# Designing a nanobody against a Pseudopedobacter lipase helper protein

Target, the Pseudopedobacter lipase helper protein or possibly one domain of it: MKRFFVTASLAMGLLMSAYAQDQKPAVKIPYYSQEFLDELKATPEQKAAINKLMDDFKAESKKVKANTALSEDEKKAEIAKLTKDRTAAYYKVLNEEQNQYIKTKRKQLATEATQTN

Starting nanobody, numbered sequentially rather than by an antibody scheme: QVQLQESGGGLVQAGGSLRLSCAASGGTKDIYMMGWFRQAPGKEREFVAASNWFTDSTYYADSVRGRFTISRDNAKNTVYLEMNSLKPEDTAVYYCAANDKFVSPLSFAEGPDFWGQGTQVTVSS

The predicted pose of the binder on its target:
Amino acid sequence: MKRFFVTASLAMGLLMSAYAQDQKPAVKIPYYSQEFLDELKATPEQKAAINKLMDDFKAESKKVKANTALSEDEKKAEIAKLTKDRTAAYYKVLNEEQNQYIKTKRKQLATEATQTN
Amino acid sequence: QVQLQESGGGLVQAGGSLRLSCAASGGTKDIYMMGWFRQAPGKEREFVAASNWFTDSTYYADSVRGRFTISRDNAKNTVYLEMNSLKPEDTAVYYCAANDKFVSPLSFAEGPDFWGQGTQVTVSS
Repeated sequence: MKRFFVTASLAMGLLMSAYAQDQKPAVKIPYYSQEFLDELKATPEQKAAINKLMDDFKAESKKVKANTALSEDEKKAEIAKLTKDRTAAYYKVLNEEQNQYIKTKRKQLATEATQTN
Repeated sequence: QVQLQESGGGLVQAGGSLRLSCAASGGTKDIYMMGWFRQAPGKEREFVAASNWFTDSTYYADSVRGRFTISRDNAKNTVYLEMNSLKPEDTAVYYCAANDKFVSPLSFAEGPDFWGQGTQVTVSS
């Protein structure tokens, strides 16, 4: 349960320092890299599906950004929807063990980041 | 190749309800979006509703919002259109449609990749 919206990112000097530590780059997983997909033991079919997903996302994002019928705010909203859908599709391609592996790795990297500070 | 088969069309009185089904087969692991279009006599085919295959996101044409509900059963590779408060203006051939590419709802509404054969819905006054 998040505290009263302390995550609302107050921008005072002391809070900026505490905010930076709260916002430290905890997890940087290259989700779509072939190296990471190998780490997950992704099958050739899973790799192909994820590669296609990323290619399609890039092509569709380009179409949205080039759409002169949309305002800049509408483009941002459409890209946000595409990104949400891409993330959902990524995890749907993976099995439960692979999803759990990612969850564990995210936790481990977050712990290591706090320990090195 | 993705194949789409609609069912559930028919004759219904104004104010009534009808449920359409569309089952997908062949290549269904590649489906990202499924939905419905309709074509009334003498009119262009128009977008009705779409459902993202992987999320809870749904999209509707303004003319049906609040009256029609799209839903899906991923285990059966099936999408449904619950049509309530039907009007004579809803009379059309309803087509199931799908994309095998990750696309925006705008791109889907402009032209999906695959089409079913269509099912007639007739709303009498």

All structures and binding effects here come from computation, not experiment.

## Variant 1

What follows from editing the starting design, our first template, with Thr55 to Leu, Ser104 to Pro and Ser107 to Ala? Thr55 in CDR2 rests against target Asp85. In CDR3, both serines hydrogen-bond to target Glu60, and Ser107 also to Lys63.

Result: The variant ranks far lower, with no reliable pose. Losing these hydroxyls and the backbone NH at 104 probably undoes polar anchoring, though no edit is isolated.

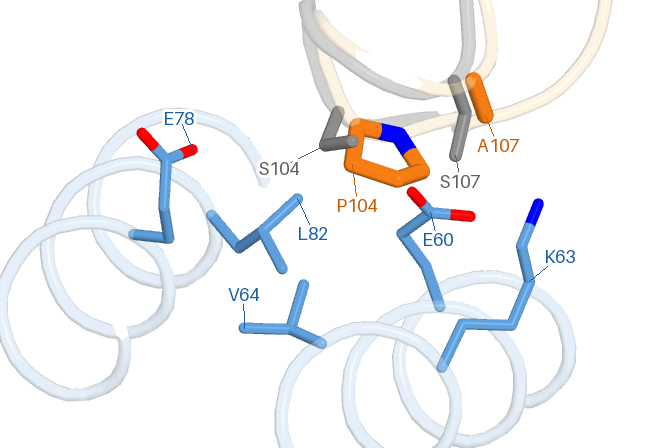
Ser104 to Pro and Ser107 to Ala on the template's pose near target Glu60 and Lys63, with old side chains gray, new ones orange and target residues blue. These views use one predicted model apiece and draw its polar contacts as dashes; a bond that most other predictions lack is treated as absent in the text.

## Variant 2

How does Asn52 to Gly fare? This CDR2 asparagine hydrogen-bonds to target Asp85.

Result: Predicted binding is essentially unchanged, and the template stays. Gly52 makes no lasting contact, and binder Ser104 fits less closely against target Glu60. The asparagine's bond appears dispensable here.

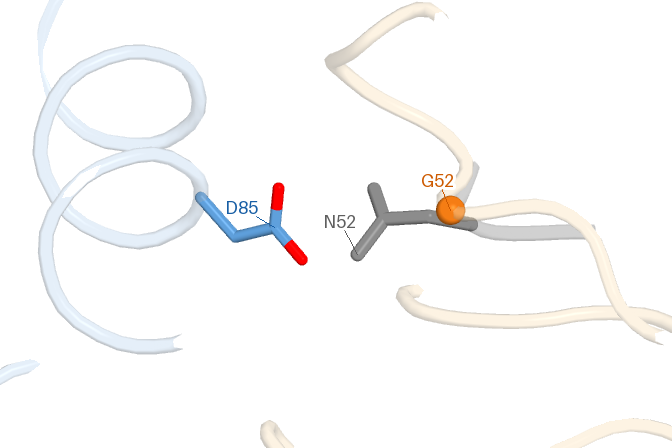
Asn52 to Gly beside target Asp85.

## Variant 3

What about Asp30 to Ser, Trp53 to Arg, Thr55 to Ser and Phe102 to Lys? The first two have no regular target partner, and Thr55 meets target Asp85. Phe102 in CDR3 nestles among target Leu53, Asp56, Phe57, Leu82, Asp85 and Arg86, its backbone bonding to Asp56.

Result: Together the edits are predicted to impair binding severely, leaving no trustworthy pose. Burying lysine's charge in a partly hydrophobic pocket is a plausible cause, but the other edits may contribute.

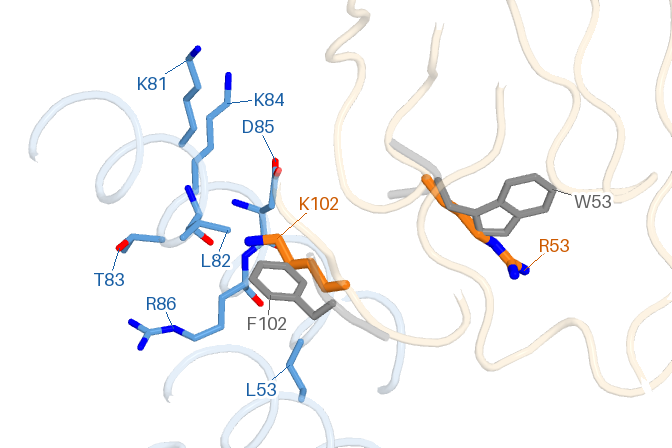
Phe102 to Lys and Trp53 to Arg on the template's pose, with target Leu53, Leu82, Asp85 and Arg86.

## Variant 4

What do Asn52 to Phe, Asp100 to Gly and Ser104 to Asn do? Asn52 bonds to target Asp85, Asp100 in CDR3 makes a backbone hydrogen bond with target Lys52, and Ser104 bonds to target Glu60.

Result: The set is computed to be highly unfavorable, and its placement is uncertain. Larger residues at 52 and 104 might crowd the interface, or glycine might loosen CDR3.

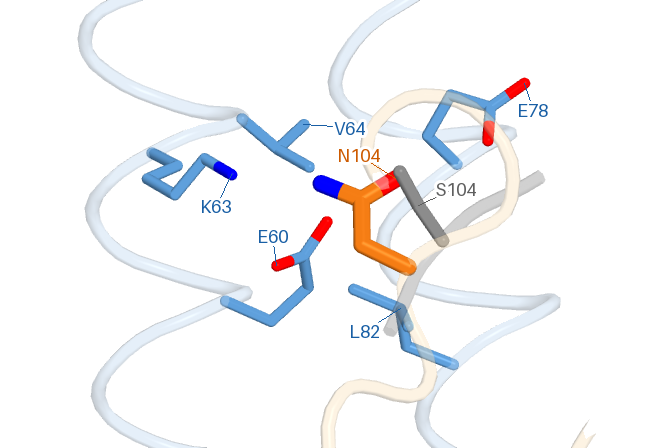
Ser104 to Asn on the template's pose, near target Glu60 and Lys63.

## Variant 5

Where do Phe54 to Tyr, Asp56 to Gly and Phe102 to Thr lead? In CDR2, Phe54 lies against target Ala89 and Lys92, while binder Asp56 has no steady partner. Phe102 fills the pocket by target Phe57 and Leu82.

Result: This combination is predicted to diminish binding sharply, and no convincing complex emerges. Small, polar threonine may underfill the pocket, though it is not tested alone.

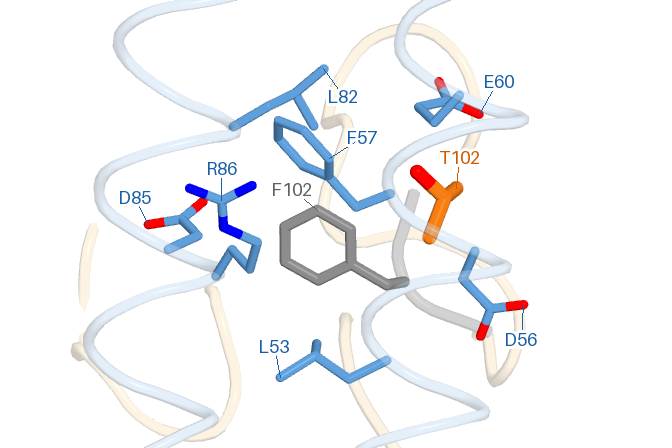
Phe102 to Thr on the template's pose, among target Leu53, Phe57, Leu82 and Arg86.

## Variant 6

What is the effect of Lys101 to Glu? This CDR3 lysine only grazes target Lys52 and Asp56.

Result: The single edit ranks far below the template, without a dependable pose. Repulsion between the new glutamate and target Asp56 is a likely reason, suggesting that charge matters even where contact is light.

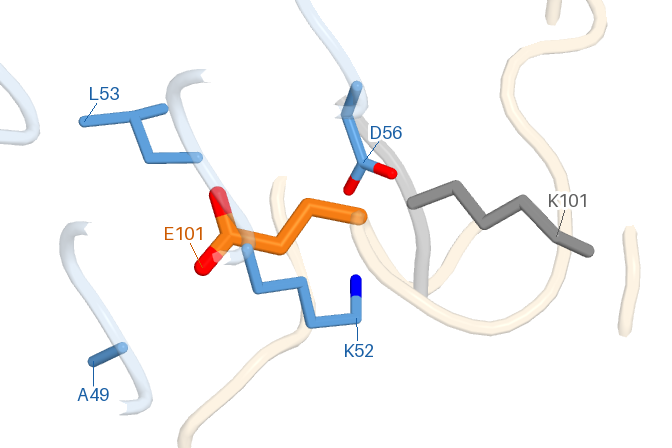
Lys101 to Glu on the template's pose, near target Lys52 and Asp56.

## Variant 7

How do Tyr32 to Phe, Phe54 to Leu, Ser57 to Asp and Leu106 to Pro fare together? Tyr32 in CDR1 touches target Leu53, and Phe54 meets target Ala89 and Lys92. Ser57 in CDR2 brushes target Asp85, while Leu106 in CDR3 leans on target Leu70 and Glu78.

Result: The edits are computed to be strongly unfavorable, with no clear binding position. Asp57 could repel target Asp85, and proline could distort CDR3, but the causes cannot be separated.

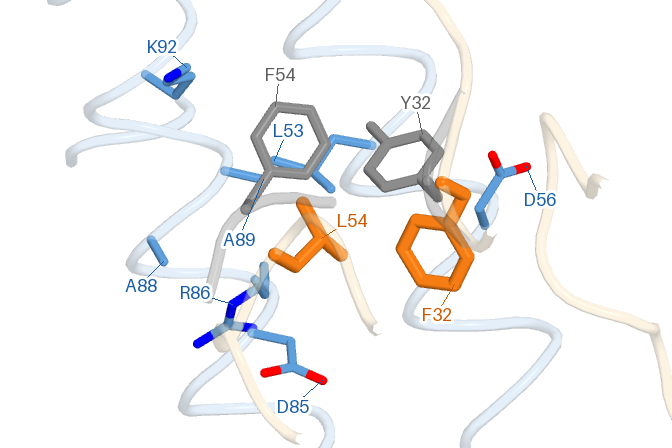
Phe54 to Leu and Tyr32 to Phe on the template's pose, with target Leu53, Ala89 and Lys92.

## Variant 8

What happens with Phe54 to Tyr, Thr55 to Ser and Phe102 to Met? The old residues meet target Ala89 and Lys92, target Asp85, and the pocket by target Phe57, respectively.

Result: The trio is predicted to improve binding and becomes the template. The pose shifts, and Tyr54 additionally reaches target Ala88. Binder Ser55 and Ser57 hydrogen-bond to target Asp85, and Asn52 settles against it. Met102 keeps target Asp56, Phe57, Leu82 and Arg86 but loses Leu53, Asp85 and the backbone bond.

A closer CDR2 fit may explain the gain, though no edit earns sole credit. Tyr54 and Ser55 also appear in variants 5 and 3, which strengthens the suspicion that Thr102 and Lys102 hurt there.

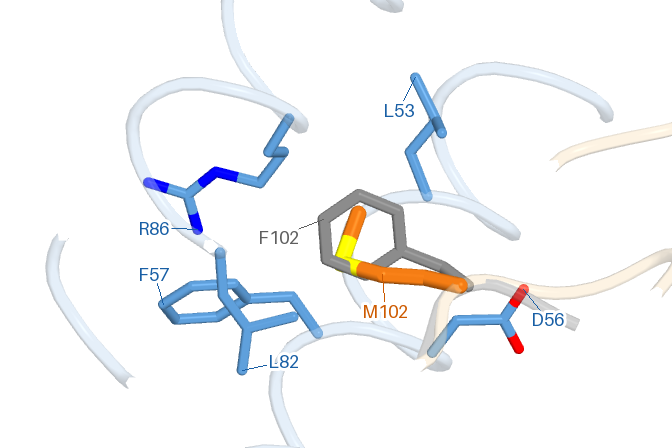
Phe102 to Met near target Phe57, Leu82 and Arg86, with the old binder laid onto the new pose.

## Variant 9

What comes of Tyr54 to Phe, Ser55 to Ala and Tyr59 to Glu, all in CDR2? Tyr54 covers target Ala88, Ala89 and Lys92, Ser55 bonds to target Asp85, and Tyr59 rests on target Lys81.

Result: The variant ranks much lower and finds no credible pose. Phe54 is tolerated in the starting design, so losing the serine's hydrogen bond or Tyr59's ring seems the likelier cause.

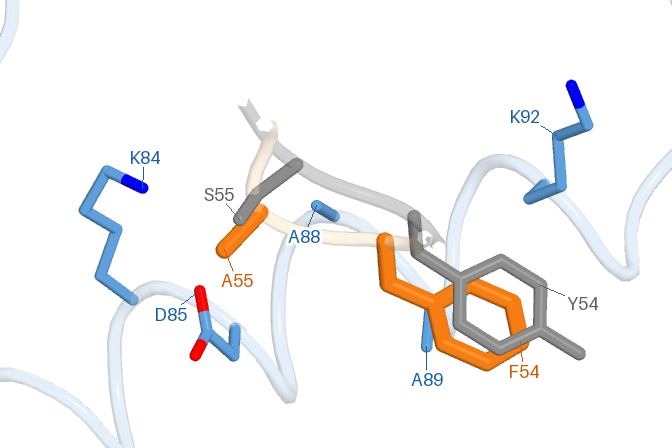
Tyr54 to Phe and Ser55 to Ala on the template's pose, near target Asp85, Ala88, Ala89 and Lys92.

## Variant 10

How does Pro105 to Arg fare? This CDR3 proline lightly contacts target Glu78 and Lys81.

Result: The edit is predicted to impair binding greatly, and the pose becomes unreliable. Such light contacts do not explain the loss; in this template, proline may help shape the loop.

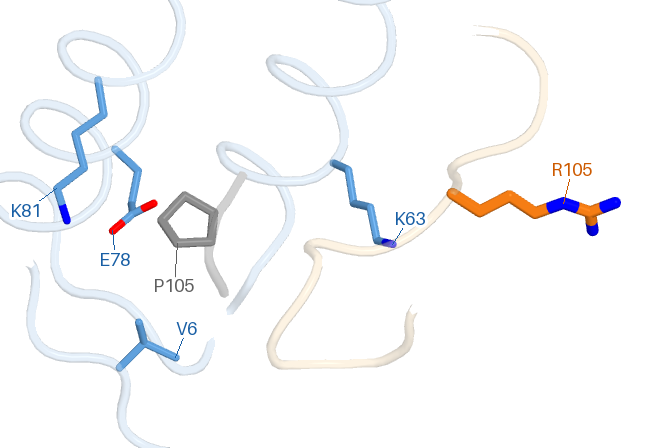
Pro105 to Arg on the template's pose, near target Glu78 and Lys81.

## Variant 11

What does Met102 to Leu do? The methionine sits against target Asp56, Phe57, Leu82 and Arg86.

Result: Leucine is predicted to boost binding, and this variant becomes the template. In a shifted pose, Leu102 touches target Leu53, Phe57, Leu82, Asp85 and Arg86, and its backbone bonds to Asp56. Binder Tyr32 regains target Leu53, and binder Val103 meets target Glu60. Branched, less flexible leucine probably fits the pocket more snugly.

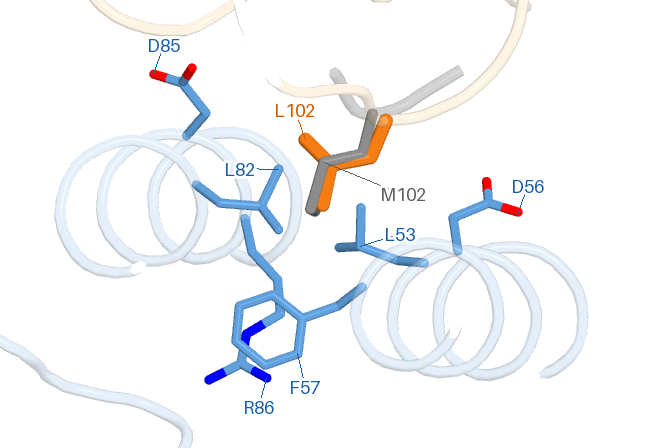
Met102 to Leu among target Leu53, Asp56, Phe57, Leu82, Asp85 and Arg86.

## Variant 12

With Leu102 in place, what does Pro105 to Arg do? The proline still just skims target Glu78 and Lys81.

Result: Again the edit is computed to be very unfavorable, with no well-defined pose. Leucine in the pocket is apparently not enough to accommodate it.

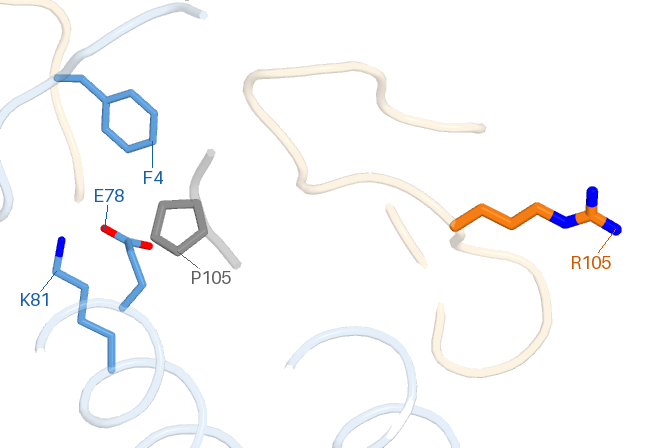
Pro105 to Arg on the template's pose, with target Phe4, Glu78 and Lys81.

## Variant 13

What about Lys29 to Phe, Asp56 to Gly, Asp100 to Thr and Pro105 to Arg together? Lys29 in CDR1 has no consistent target contact, and binder Asp56 grazes target Lys84. Asp100 makes a backbone bond with target Lys52, and Pro105 brushes target Glu78 and Lys81.

Result: This variant ranks higher and becomes the template. Arg105 forms a salt bridge with target Glu78, while Phe29, Gly56 and Thr100 make no lasting contacts. Binder Lys101 and Leu102 now press against target Asp56, although Leu102's backbone bond disappears.

Since Arg105 alone is unfavorable, its companions presumably change the context. Removing the aspartates might ease repulsion from the target's acidic residues or let CDR3 adjust, but which edit matters is unresolved.

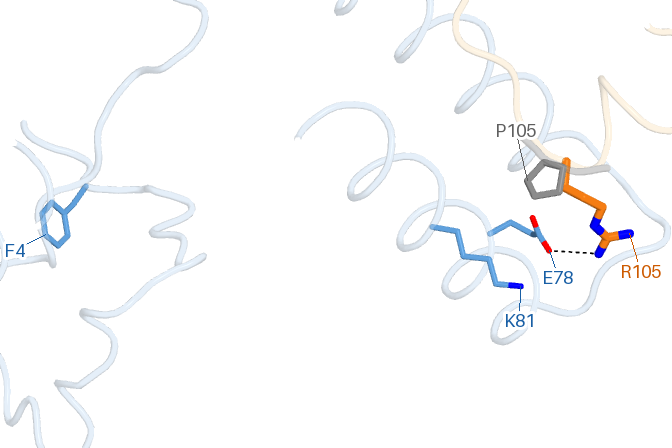
Pro105 to Arg with target Phe4, Glu78 and Lys81.

## Variant 14

What follows from Ser55 to Trp? The serine lies against target Lys84 and Asp85 and hydrogen-bonds to the latter.

Result: Tryptophan is predicted to diminish binding, so the template stays. Trp55 retains the Lys84 contact and a bond to Asp85, but it and binder Asn52 no longer nestle against Asp85, and Leu102 eases off target Asp56. Binder Trp53, Ser104 and Ser107 gain contacts with target Lys92, Glu60 and Lys63, respectively. The bulky ring probably disturbs the close fit by more than these gains repay.

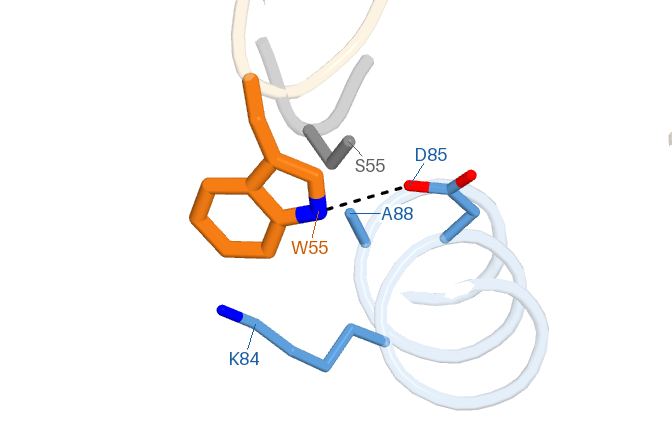
Ser55 to Trp near target Lys84, Asp85 and Ala88.

## Variant 15

How does Leu102 to Met fare in this template? Leucine touches target Leu53, Asp56, Phe57, Leu82, Asp85 and Arg86.

Result: Methionine ranks lower and is not kept. It loses target Asp85, while binder Ser55 loses target Lys84 and Lys101 loses target Asp56. As in variant 11, leucine's shape seems to seat the binder better.

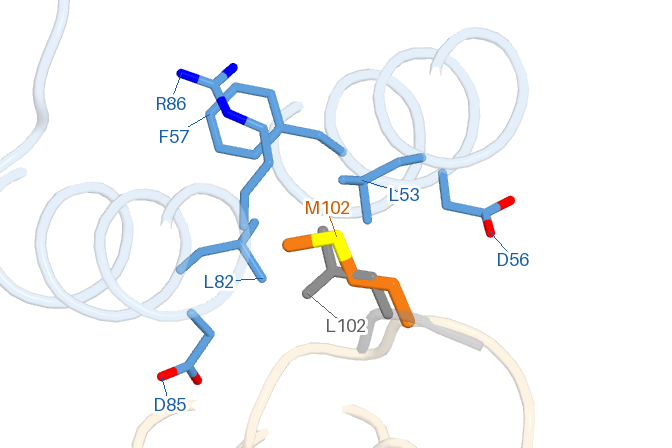
Leu102 to Met among target Leu53, Asp56, Phe57, Leu82, Asp85 and Arg86.

## The final design

Variant 13 is the best overall, ranking far higher than the start with a confidently predicted interface. It carries Phe29, Tyr54, Ser55, Gly56, Thr100, Leu102 and Arg105.

Final sequence: QVQLQESGGGLVQAGGSLRLSCAASGGTFDIYMMGWFRQAPGKEREFVAASNWYSGSTYYADSVRGRFTISRDNAKNTVYLEMNSLKPEDTAVYYCAANTKLVSRLSFAEGPDFWGQGTQVTVSS

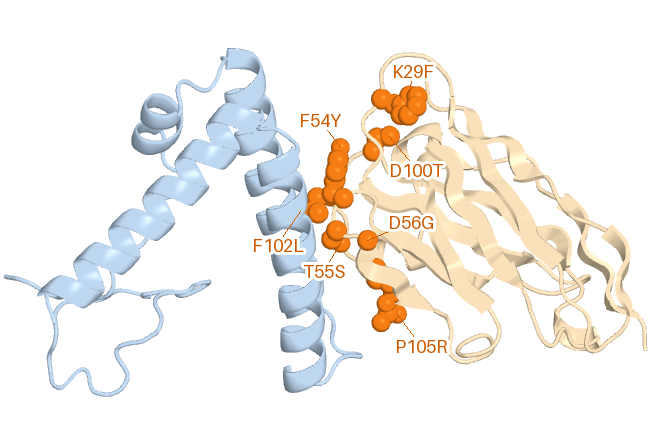
The final complex, with the target pale blue, the binder pale orange and side chains that differ from the start as orange spheres.

## What this target wants

The predictions favor a hydrophobic residue at binder position 102, in the helical pocket lined by target Leu53, Phe57 and Leu82. Leucine outranks methionine, and variants carrying lysine or threonine there rank far lower.

Around this anchor, the favored CDR3 offers Lys101 to target Asp56, serines at 104 and 107 to Glu60, and Leu106 to Leu70 and Glu78. Arg105 pairs with target Glu78, but is favored only alongside the edits at 29, 56 and 100.

The favored CDR2 places small, polar Ser55 at target Asp85, Tyr54 over Ala88, Ala89 and Lys92, and Tyr59 against Lys81. In CDR1, Tyr32 covers target Leu53. Several of these preferences rest only on combined edits.

The predictions argue against glutamate at binder 101, tryptophan's bulk at 55 and replacing Pro105 with arginine on its own.